Engineer: The target is a DUF861 domain-containing protein from Alphaproteobacteria.

Target sequence: MSTKPVIFSKPDVELSPSPITPQWIIEGKPNARNKILSQSEDQTACTIVWDCTGGKFNWYYDFDETVHFIEGSVTIEDGHSPARTLGPGDVIFFPAGSHAVWTVHGYIRKVAFCRKVLPAPIGTLIKGLRAVKHRLSPPKGEDSLMGAN

Starting nanobody, numbered sequentially along the chain: QVQLVESGGGLVQTGDSLRLSCAASGRTFSIFAMGWFRQAPGKERELVAAIQYRSKFPYYADFAKGRFTISRDNAKNMLYLRMSSLKPEDTAVYYCAAQVTMIQSILEENFDYWGQGTQVTVSS

Computed backbone of the complex, before any changes:
């Protein structure tokens, strides 16, 4: 059986329009673009490049998203921690179901890893099985959430 | 491979309400977002409403705000559009569409699968 090819991609690819939901925009006219670099065979995960011009907007996360910023500057507010201004080299994780306010300072570009979270009944079962296993095992000092990904 | 089948269209009078349904089948676990589009004769197809899997903040076109409600039942793989206060200008073929590509944008080109449409006709 032959192996599947490794997919190589660079983050400097040409991007296509990906307008932000108009109802999410708070200030300005942020213009967003994206490109799918790769996608898992079952379409539950992907790697994207995304950029956006200056503006302020809400973002509501339907899936887990890990972001690596590669250019520009943005301030992120999630209502739980103090606002953070992020730029090249910074990494942030947005869990599915989270909300963030983005303030893009002129321009931002990111690589993101996106993963669909299992449907609630399946995810709850997985969490329950892990919780039972923890109660039957000696304490380890670490809490694991298998379905969080 | 996602298949979409709309139902619930028909002939109604100005001011009536109507509920459209869309049944999704096939690889439905891969669906990220769903939406309703409409196309009147001689006009370009336009987005009516769209909703993501977690569905807290659906998008509505300006003409739909306050009159139309989109909802989805992920357990049944159903999408709905409740339309109220219907006007003759709402007359169109209404299409169900699904997005499996995880791009959080509601552009028509991001919707990968389409139903065959259901006719809604609103008489004056």
């Amino acid at each position: 059986m032959s192996t599947k090819p490794v997919i190589f991609s660079k983050p400097d690819v040409e991007l296509s329009p990906s307008p932000i939901t108009p109802q999410w925009i708070i200030e300005g006219k942020p213009n967003a673009r994206n490109k799918i670099l790769s996608q898992s065979e079952d379409q539950t995960a992907c790697t994207i490049v995304w950029d956006c011009t200056g503006g302020k907007f809400n973002w509501y996360y339907d899936f887990d998203e890990t972001v690596h910023f590669i250019e520009g500057s943005v301030t992120i507010e999630d209502g739980h921690s103090p606002a953070r201004t992020l730029g090249p080299g910074d990494v942030i994780f947005f869990p599915a179901g989270s909300h963030a306010v983005w303030t893009v300072h002129g321009y931002i570009r990111k690589v993101a890893f996106c993963r669909k979270v299992l449907p609630a009944p399946i995810g709850t079962l997985i969490k329950g099985l892990r919780a039972v296993k923890h109660r039957l095992s000696p304490p380890k000092g670490e809490d694991s959430l298998m379905g969080a990904n | 491979q996602v298949q979409l089948v709309e139902s619930g269209g028909g002939l109604v009078q100005t001011g009536d309400s109507l509920r459209l349904s869309c049944a999704a089948s096939g690889r439905t676990f891969s669906i990220f977002a769903m939406g309703w589009f409409r196309q009147a004769p001689g006009k370009e197809r336009e987005l009516v409403a769209a909703i993501q899997y977690r569905s807290k903040f659906p998008y509505y076109a300006d003409f739909a705000k306050g009159r139309f409600t989109i909802s989805r039942d992920n357990a049944k793989n159903m999408l709905y559009l409740r339309m109220s206060s219907l006007k003759p200008e709402d007359t169109a073929v209404y299409y169900c569409a699904a997005q499996v590509t995880m791009i959080q944008s509601i552009l028509e080109e991001n919707f990968d699968y389409w139903g065959q449409g259901t006719q809604v006709t609103v008489s004056s």

Analyst: All structures and outcomes here are predicted by a model rather than measured, so real binding may differ.

Engineer: What happens with I103V and Q104D in the binder's CDR3?

Analyst: The variant ranks far lower than the start. Originally, I103 rests against target N34 and I36, while Q104 lies against target W59 and hydrogen-bonds to it. The changes shorten both side chains and add a negative charge. No reliable bound arrangement emerges, so there are no new contacts to show which is responsible.

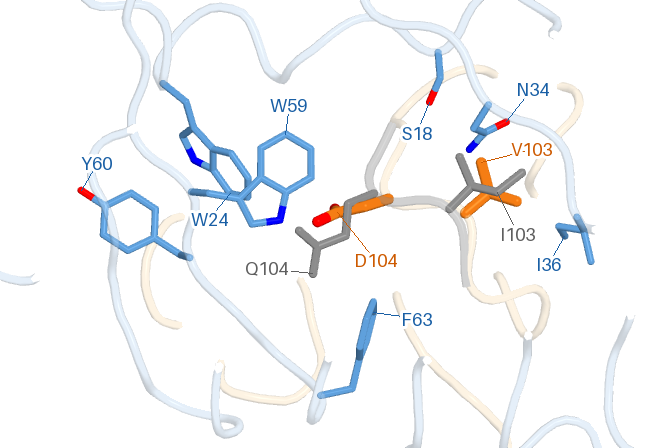
I103V and Q104D near target N34, I36 and W59, with old side chains gray, new ones orange and target residues blue. These views use one predicted model apiece and draw its polar contacts as dashes; the text follows the consensus of the predictions, so the two can differ.

Engineer: How about R54N in CDR2 with M102F in CDR3?

Analyst: That ranks about level with the start. N54 keeps a backbone hydrogen bond with target D62 but gives up arginine's packing against target D62 and A96. F102 occupies methionine's site among target T44, A45, C46, F63, C114 and K116, suggesting room there for another large hydrophobic side chain. Neither change is kept.

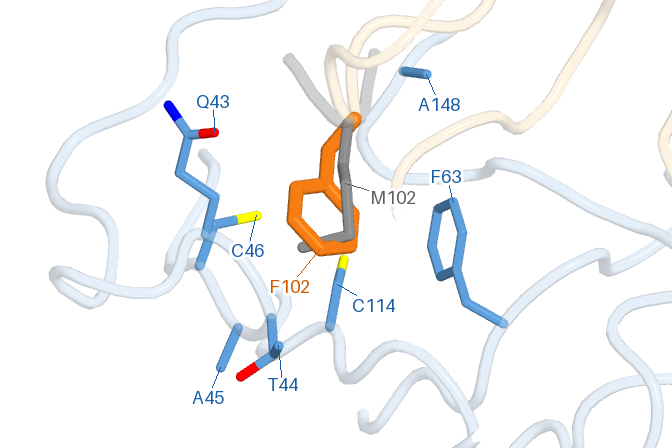
M102F among target T44, A45, C46, F63 and C114.

Engineer: And Q52D in CDR2 with L107H in CDR3?

Analyst: Together they are expected to hurt badly. Q52 sits against target D62, and L107 against target P17 and P19, but the variant cannot be placed with confidence. Aspartate might repel target D62, and polar histidine might suit the proline rings less than leucine does. The pair leaves both possibilities open.

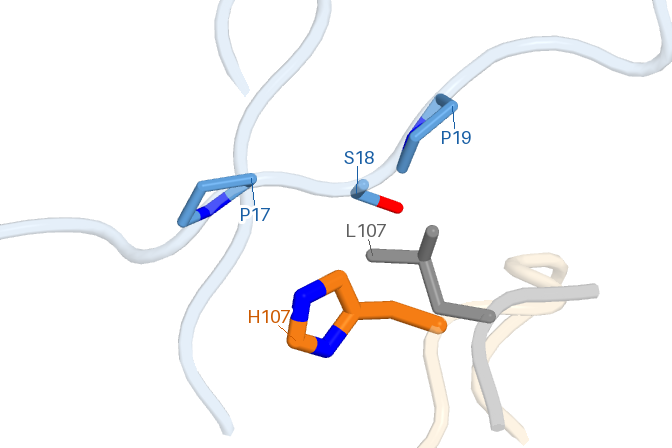
L107H beside target P17, S18 and P19.

Engineer: What does I103V do alone?

Analyst: The ranking hardly moves, so the start remains the current lead. Valine still reaches target N34 and I36, although binder R54 loses its hydrogen bond to the target D62 backbone. Since the shorter side chain is tolerated, the earlier drop points to Q104D or to the combination.

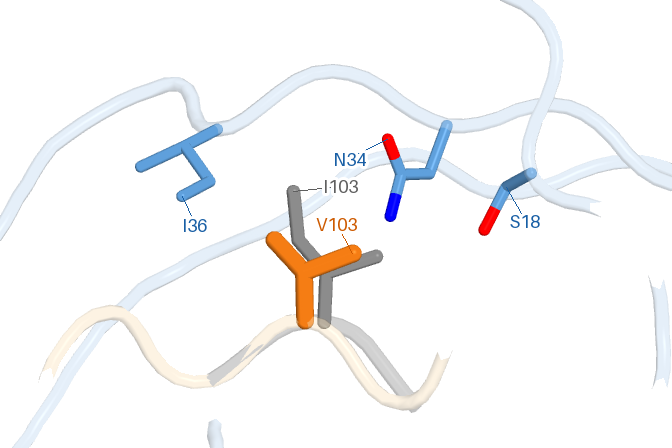
I103V beside target S18, N34 and I36.

Engineer: What about S30D in CDR1 and Y59F in CDR2?

Analyst: They are expected to make little difference and are not kept. Position 30 bonds to target K116 through the backbone, which aspartate preserves. F59 covers target T21, P22 and Q23 as tyrosine does, so the ring probably matters more than its hydroxyl.

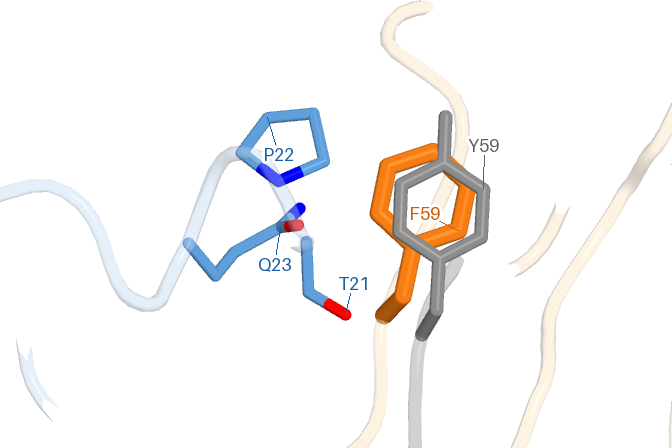
Y59F next to target T21, P22 and Q23.

Engineer: How does Y53H in CDR2 fare?

Analyst: It ranks about the same, and tyrosine stays. Y53 makes a backbone hydrogen bond with target D62, whereas histidine only grazes that residue. In this pose, the bond seems to contribute little.

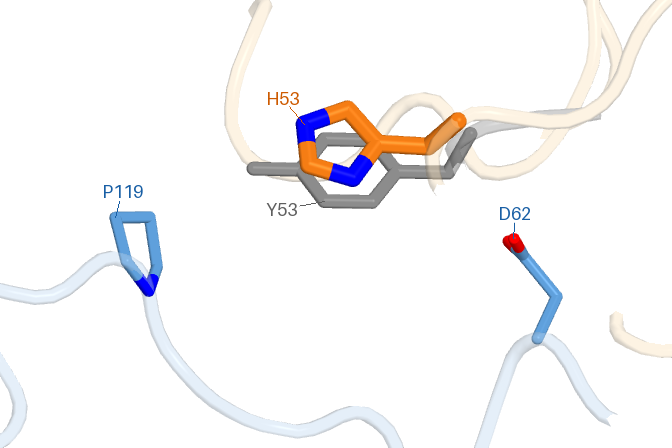
Y53H with target D62 and P119.

Engineer: What if its neighbour changes, with Q52G?

Analyst: This ranks higher and becomes the current lead. Glycine gives up most of glutamine's contact with target D62, and the binder repositions. Y53 now lies against target D62 and hydrogen-bonds to its backbone. In CDR1, I31 replaces S30 in a backbone bond to target K116, while F32 leaves target D62 and F63. Removing the side chain may give CDR2 the room or flexibility to settle more favorably.

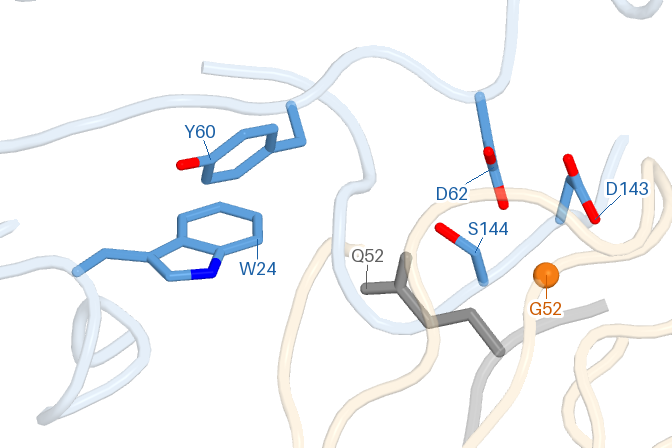
Q52G near target W24, Y60 and D62.

Engineer: From that lead, what do V100T and L107R in CDR3 do?

Analyst: They are expected to hurt. Threonine turns valine's packing against target Q43 into a hydrogen bond, and arginine touches target P19 as leucine does. However, the pose moves, and binder Y53 loses its bond to the target D62 backbone. That loss, or a charge beside a nonpolar ring, may outweigh the new bond. Neither change can be singled out.

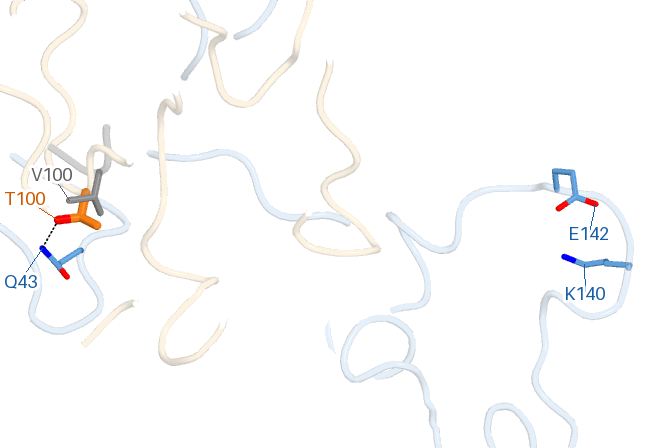
V100T with target Q43, K140 and E142.

Engineer: And K56P in CDR2?

Analyst: It ranks lower than the current lead. Lysine only brushes target D62 and G97, and proline only brushes target Y60. As the binder shifts, Y53 loses its bonds to the backbones of target D62 and V117, along with its packing against target K116, although binder S30, F32 and R54 gain contacts. Proline may constrain the loop here without supplying useful packing of its own.

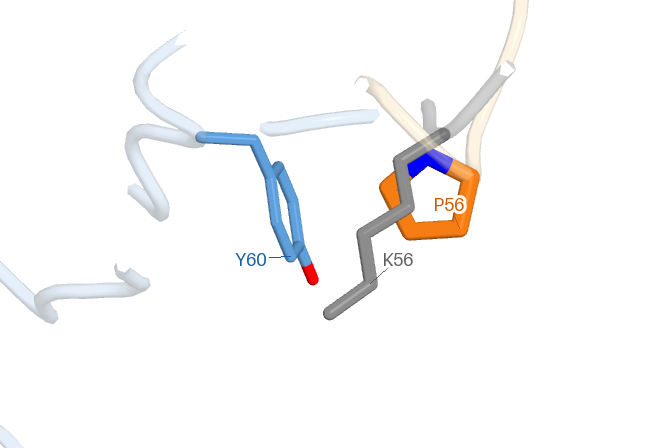
K56P near target Y60, with the old binder laid onto the new pose.

Engineer: What comes of Y53W with T101D in CDR3?

Analyst: The pair ranks lower. In the current lead, Y53 contacts target D62, F63, K116 and V117, but tryptophan has only a backbone bond with target D62. D101 packs against target I36, which threonine scarcely reaches, and bonds to target Q39. The pose also shifts, taking binder F57 off target Y61 and G97. The CDR2 losses plausibly outweigh the gains, though the two changes are not separated.

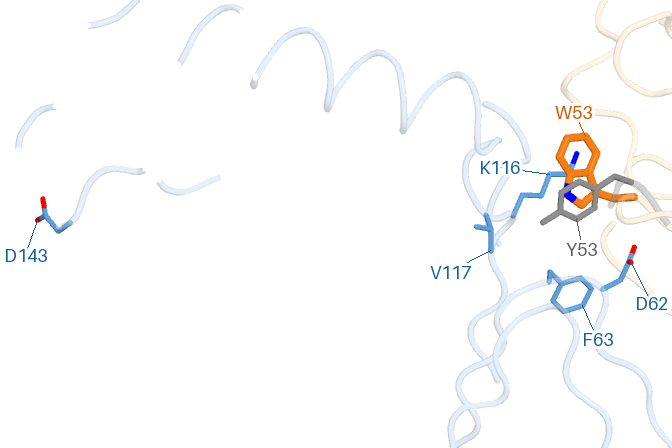
Y53W among target D62, F63, K116 and V117.

Engineer: How do I103P and Q104I compare with the current lead?

Analyst: They rank far lower, with no dependable pose. In the lead, I103 meets target N34 and I36, and Q104 hydrogen-bonds to the backbone of target Y60. Isoleucine's side chain cannot make that bond, and proline could distort CDR3. Both variants that replace Q104 fall sharply, suggesting glutamine matters, but each also alters position 103.

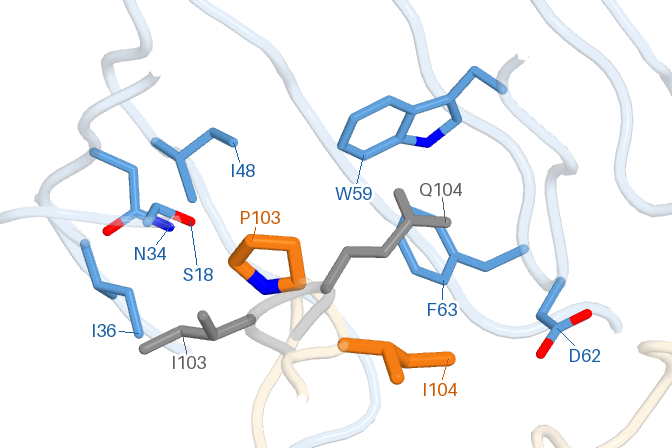
I103P and Q104I near target N34, I36, I48 and W59.

Engineer: What about F32N in CDR1 with I103L?

Analyst: These are expected to help, and both join Q52G in the current lead. F32 has no consistent target contact, whereas N32 packs against target F63 and hydrogen-bonds to target K116. Leucine retains the contacts with target N34 and I36. The shifted pose adds backbone bonds from binder F29, R54 and F57 to target K116, D62 and W24, respectively, while Y53 loses its bonds to the target backbone. A small amide may suit the lysine's surroundings better than a phenyl ring, but the credit belongs to the pair.

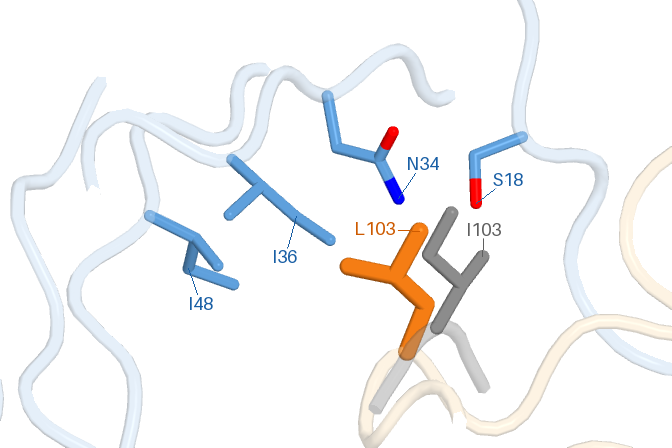
I103L beside target N34, I36 and I48.

Engineer: What is the effect of Y53D?

Analyst: It is expected to hurt. Aspartate keeps the backbone bond and packing with target D62, and exchanges tyrosine's packing against target K116 for a salt bridge. That also puts a negative charge beside the acidic target D62. Repulsion, or the cost of stripping water from the carboxylate, may exceed what the salt bridge returns.

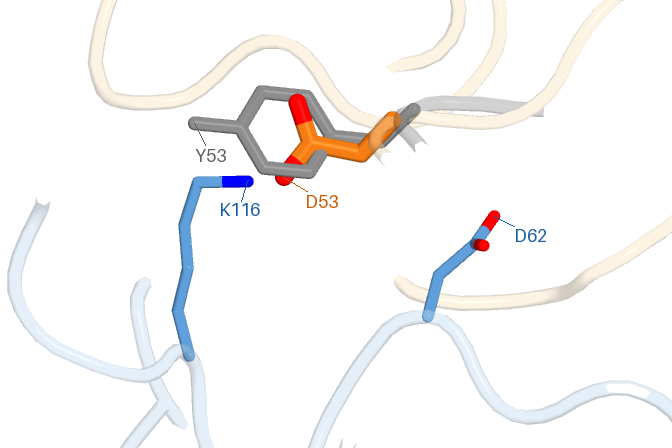
Y53D with target D62 and K116.

Engineer: And F29W in CDR1 with G52D?

Analyst: This variant ranks far lower, and its placement is unreliable. In the lead, F29 touches target T44 and makes a backbone bond to target K116, while G52 lies just within reach of target D62. Tryptophan may be too bulky. Still, both variants carrying D52 drop steeply, which fits repulsion from target D62, though neither isolates it.

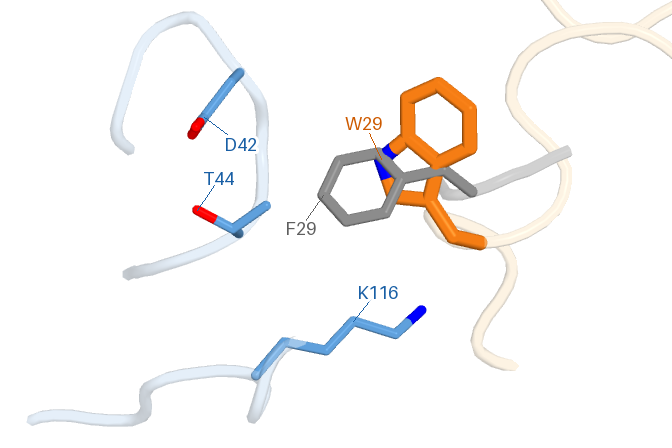
F29W near target D42, T44 and K116.

Engineer: How does K56P fare together with F57P?

Analyst: The combination ranks higher and becomes the current lead. Where lysine only skims target Y60, P56 packs against target W24 and Y60. P57 preserves phenylalanine's backbone bond to target W24 and its contact with target Y60. Binder Y59 and V100 lose contact with target Q23 and Q43, respectively. Proline rings often sit well against aromatic faces, and adjacent prolines may hold the loop in a suitable shape. K56P alone ranks lower on an earlier lead, so its effect appears to depend on P57, the intervening changes, or both.

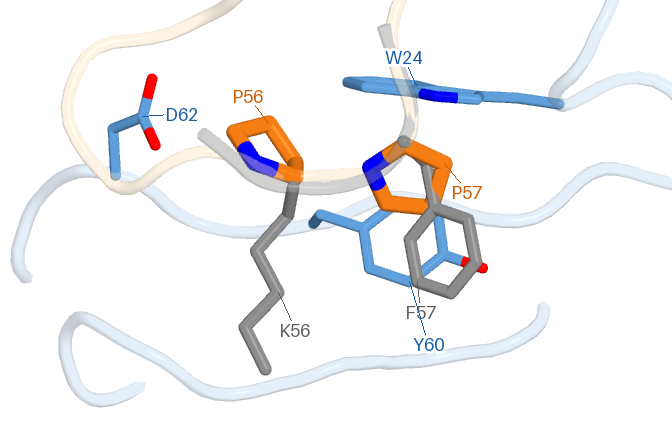
K56P and F57P beside target W24, Y60 and D62.

Engineer: What happens with G52H and P57I?

Analyst: They are expected to hurt greatly. Unlike glycine, H52 packs against target W24 and bonds to target D62. I57 keeps proline's contacts and adds target Q23. Meanwhile, binder Y53 loses its packing against target D62 and K116, and P56 leaves target W24. Crowding or a looser loop could contribute, but the contacts do not readily explain so large a drop.

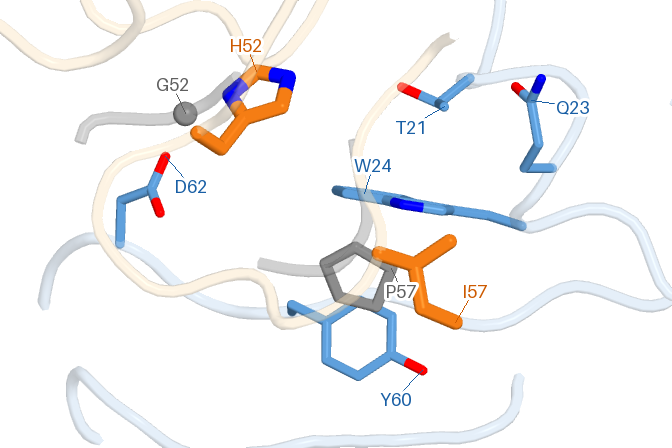
G52H and P57I among target Q23, W24, Y60 and D62.

Engineer: And S30R in CDR1?

Analyst: The ranking is essentially unchanged, so serine stays. S30 makes only glancing contact with target Q43 and K116, while arginine hydrogen-bonds to target Q43. That bond may only just repay the cost of restraining a long, flexible side chain.

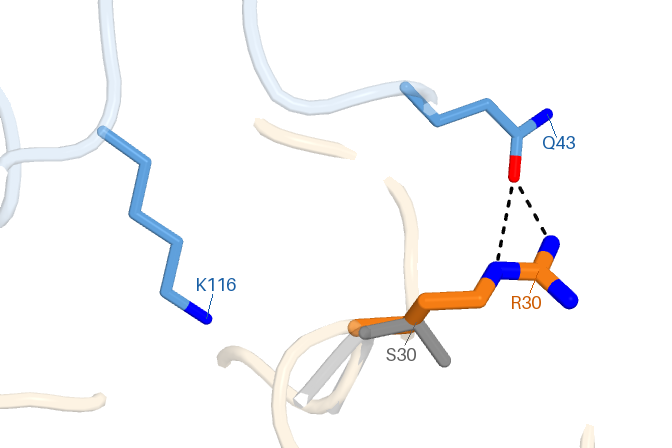
S30R near target Q43 and K116.

Engineer: Which design comes out best overall?

Analyst: The current lead, carrying F32N, Q52G, K56P, F57P and I103L. It ranks far higher than the start, and its interface is predicted with confidence.

Final sequence: QVQLVESGGGLVQTGDSLRLSCAASGRTFSINAMGWFRQAPGKERELVAAIGYRSPPPYYADFAKGRFTISRDNAKNMLYLRMSSLKPEDTAVYYCAAQVTMLQSILEENFDYWGQGTQVTVSS

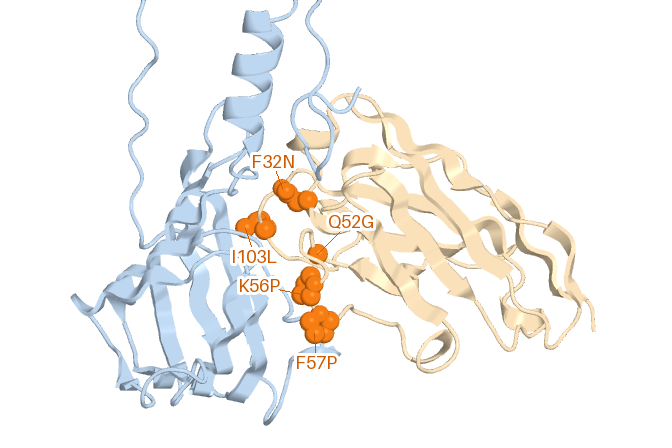
The whole final complex, with the target pale blue, the binder pale orange and side chains that differ from the start as orange spheres.

Engineer: What does this target want from a binder?

Analyst: In CDR2, the predictions favor glycine at 52, tyrosine at 53 against target D62 and K116, and paired prolines at 56 and 57 against target W24 and Y60. An aromatic ring at binder 59 covers target P22. In CDR1, they favor backbone bonds from 29 and 31 to target K116, plus a small amide at 32, whose benefit appears alongside L103.

In CDR3, they favor a large hydrophobic residue at 102 near target C46, F63 and C114, an aliphatic one at 103 against target N34, I36 and I48, and probably glutamine at 104 beside target W59 and Y60 and leucine at 107 on target P19.

They argue against aspartate at binder 53 and, less certainly because the changes come in pairs, against acidic or bulky residues at 52, proline at 103, replacing Q104, and polar residues at 107. An added hydrogen bond or salt bridge is not enough by itself, particularly when CDR2 loses contacts around target D62 and K116.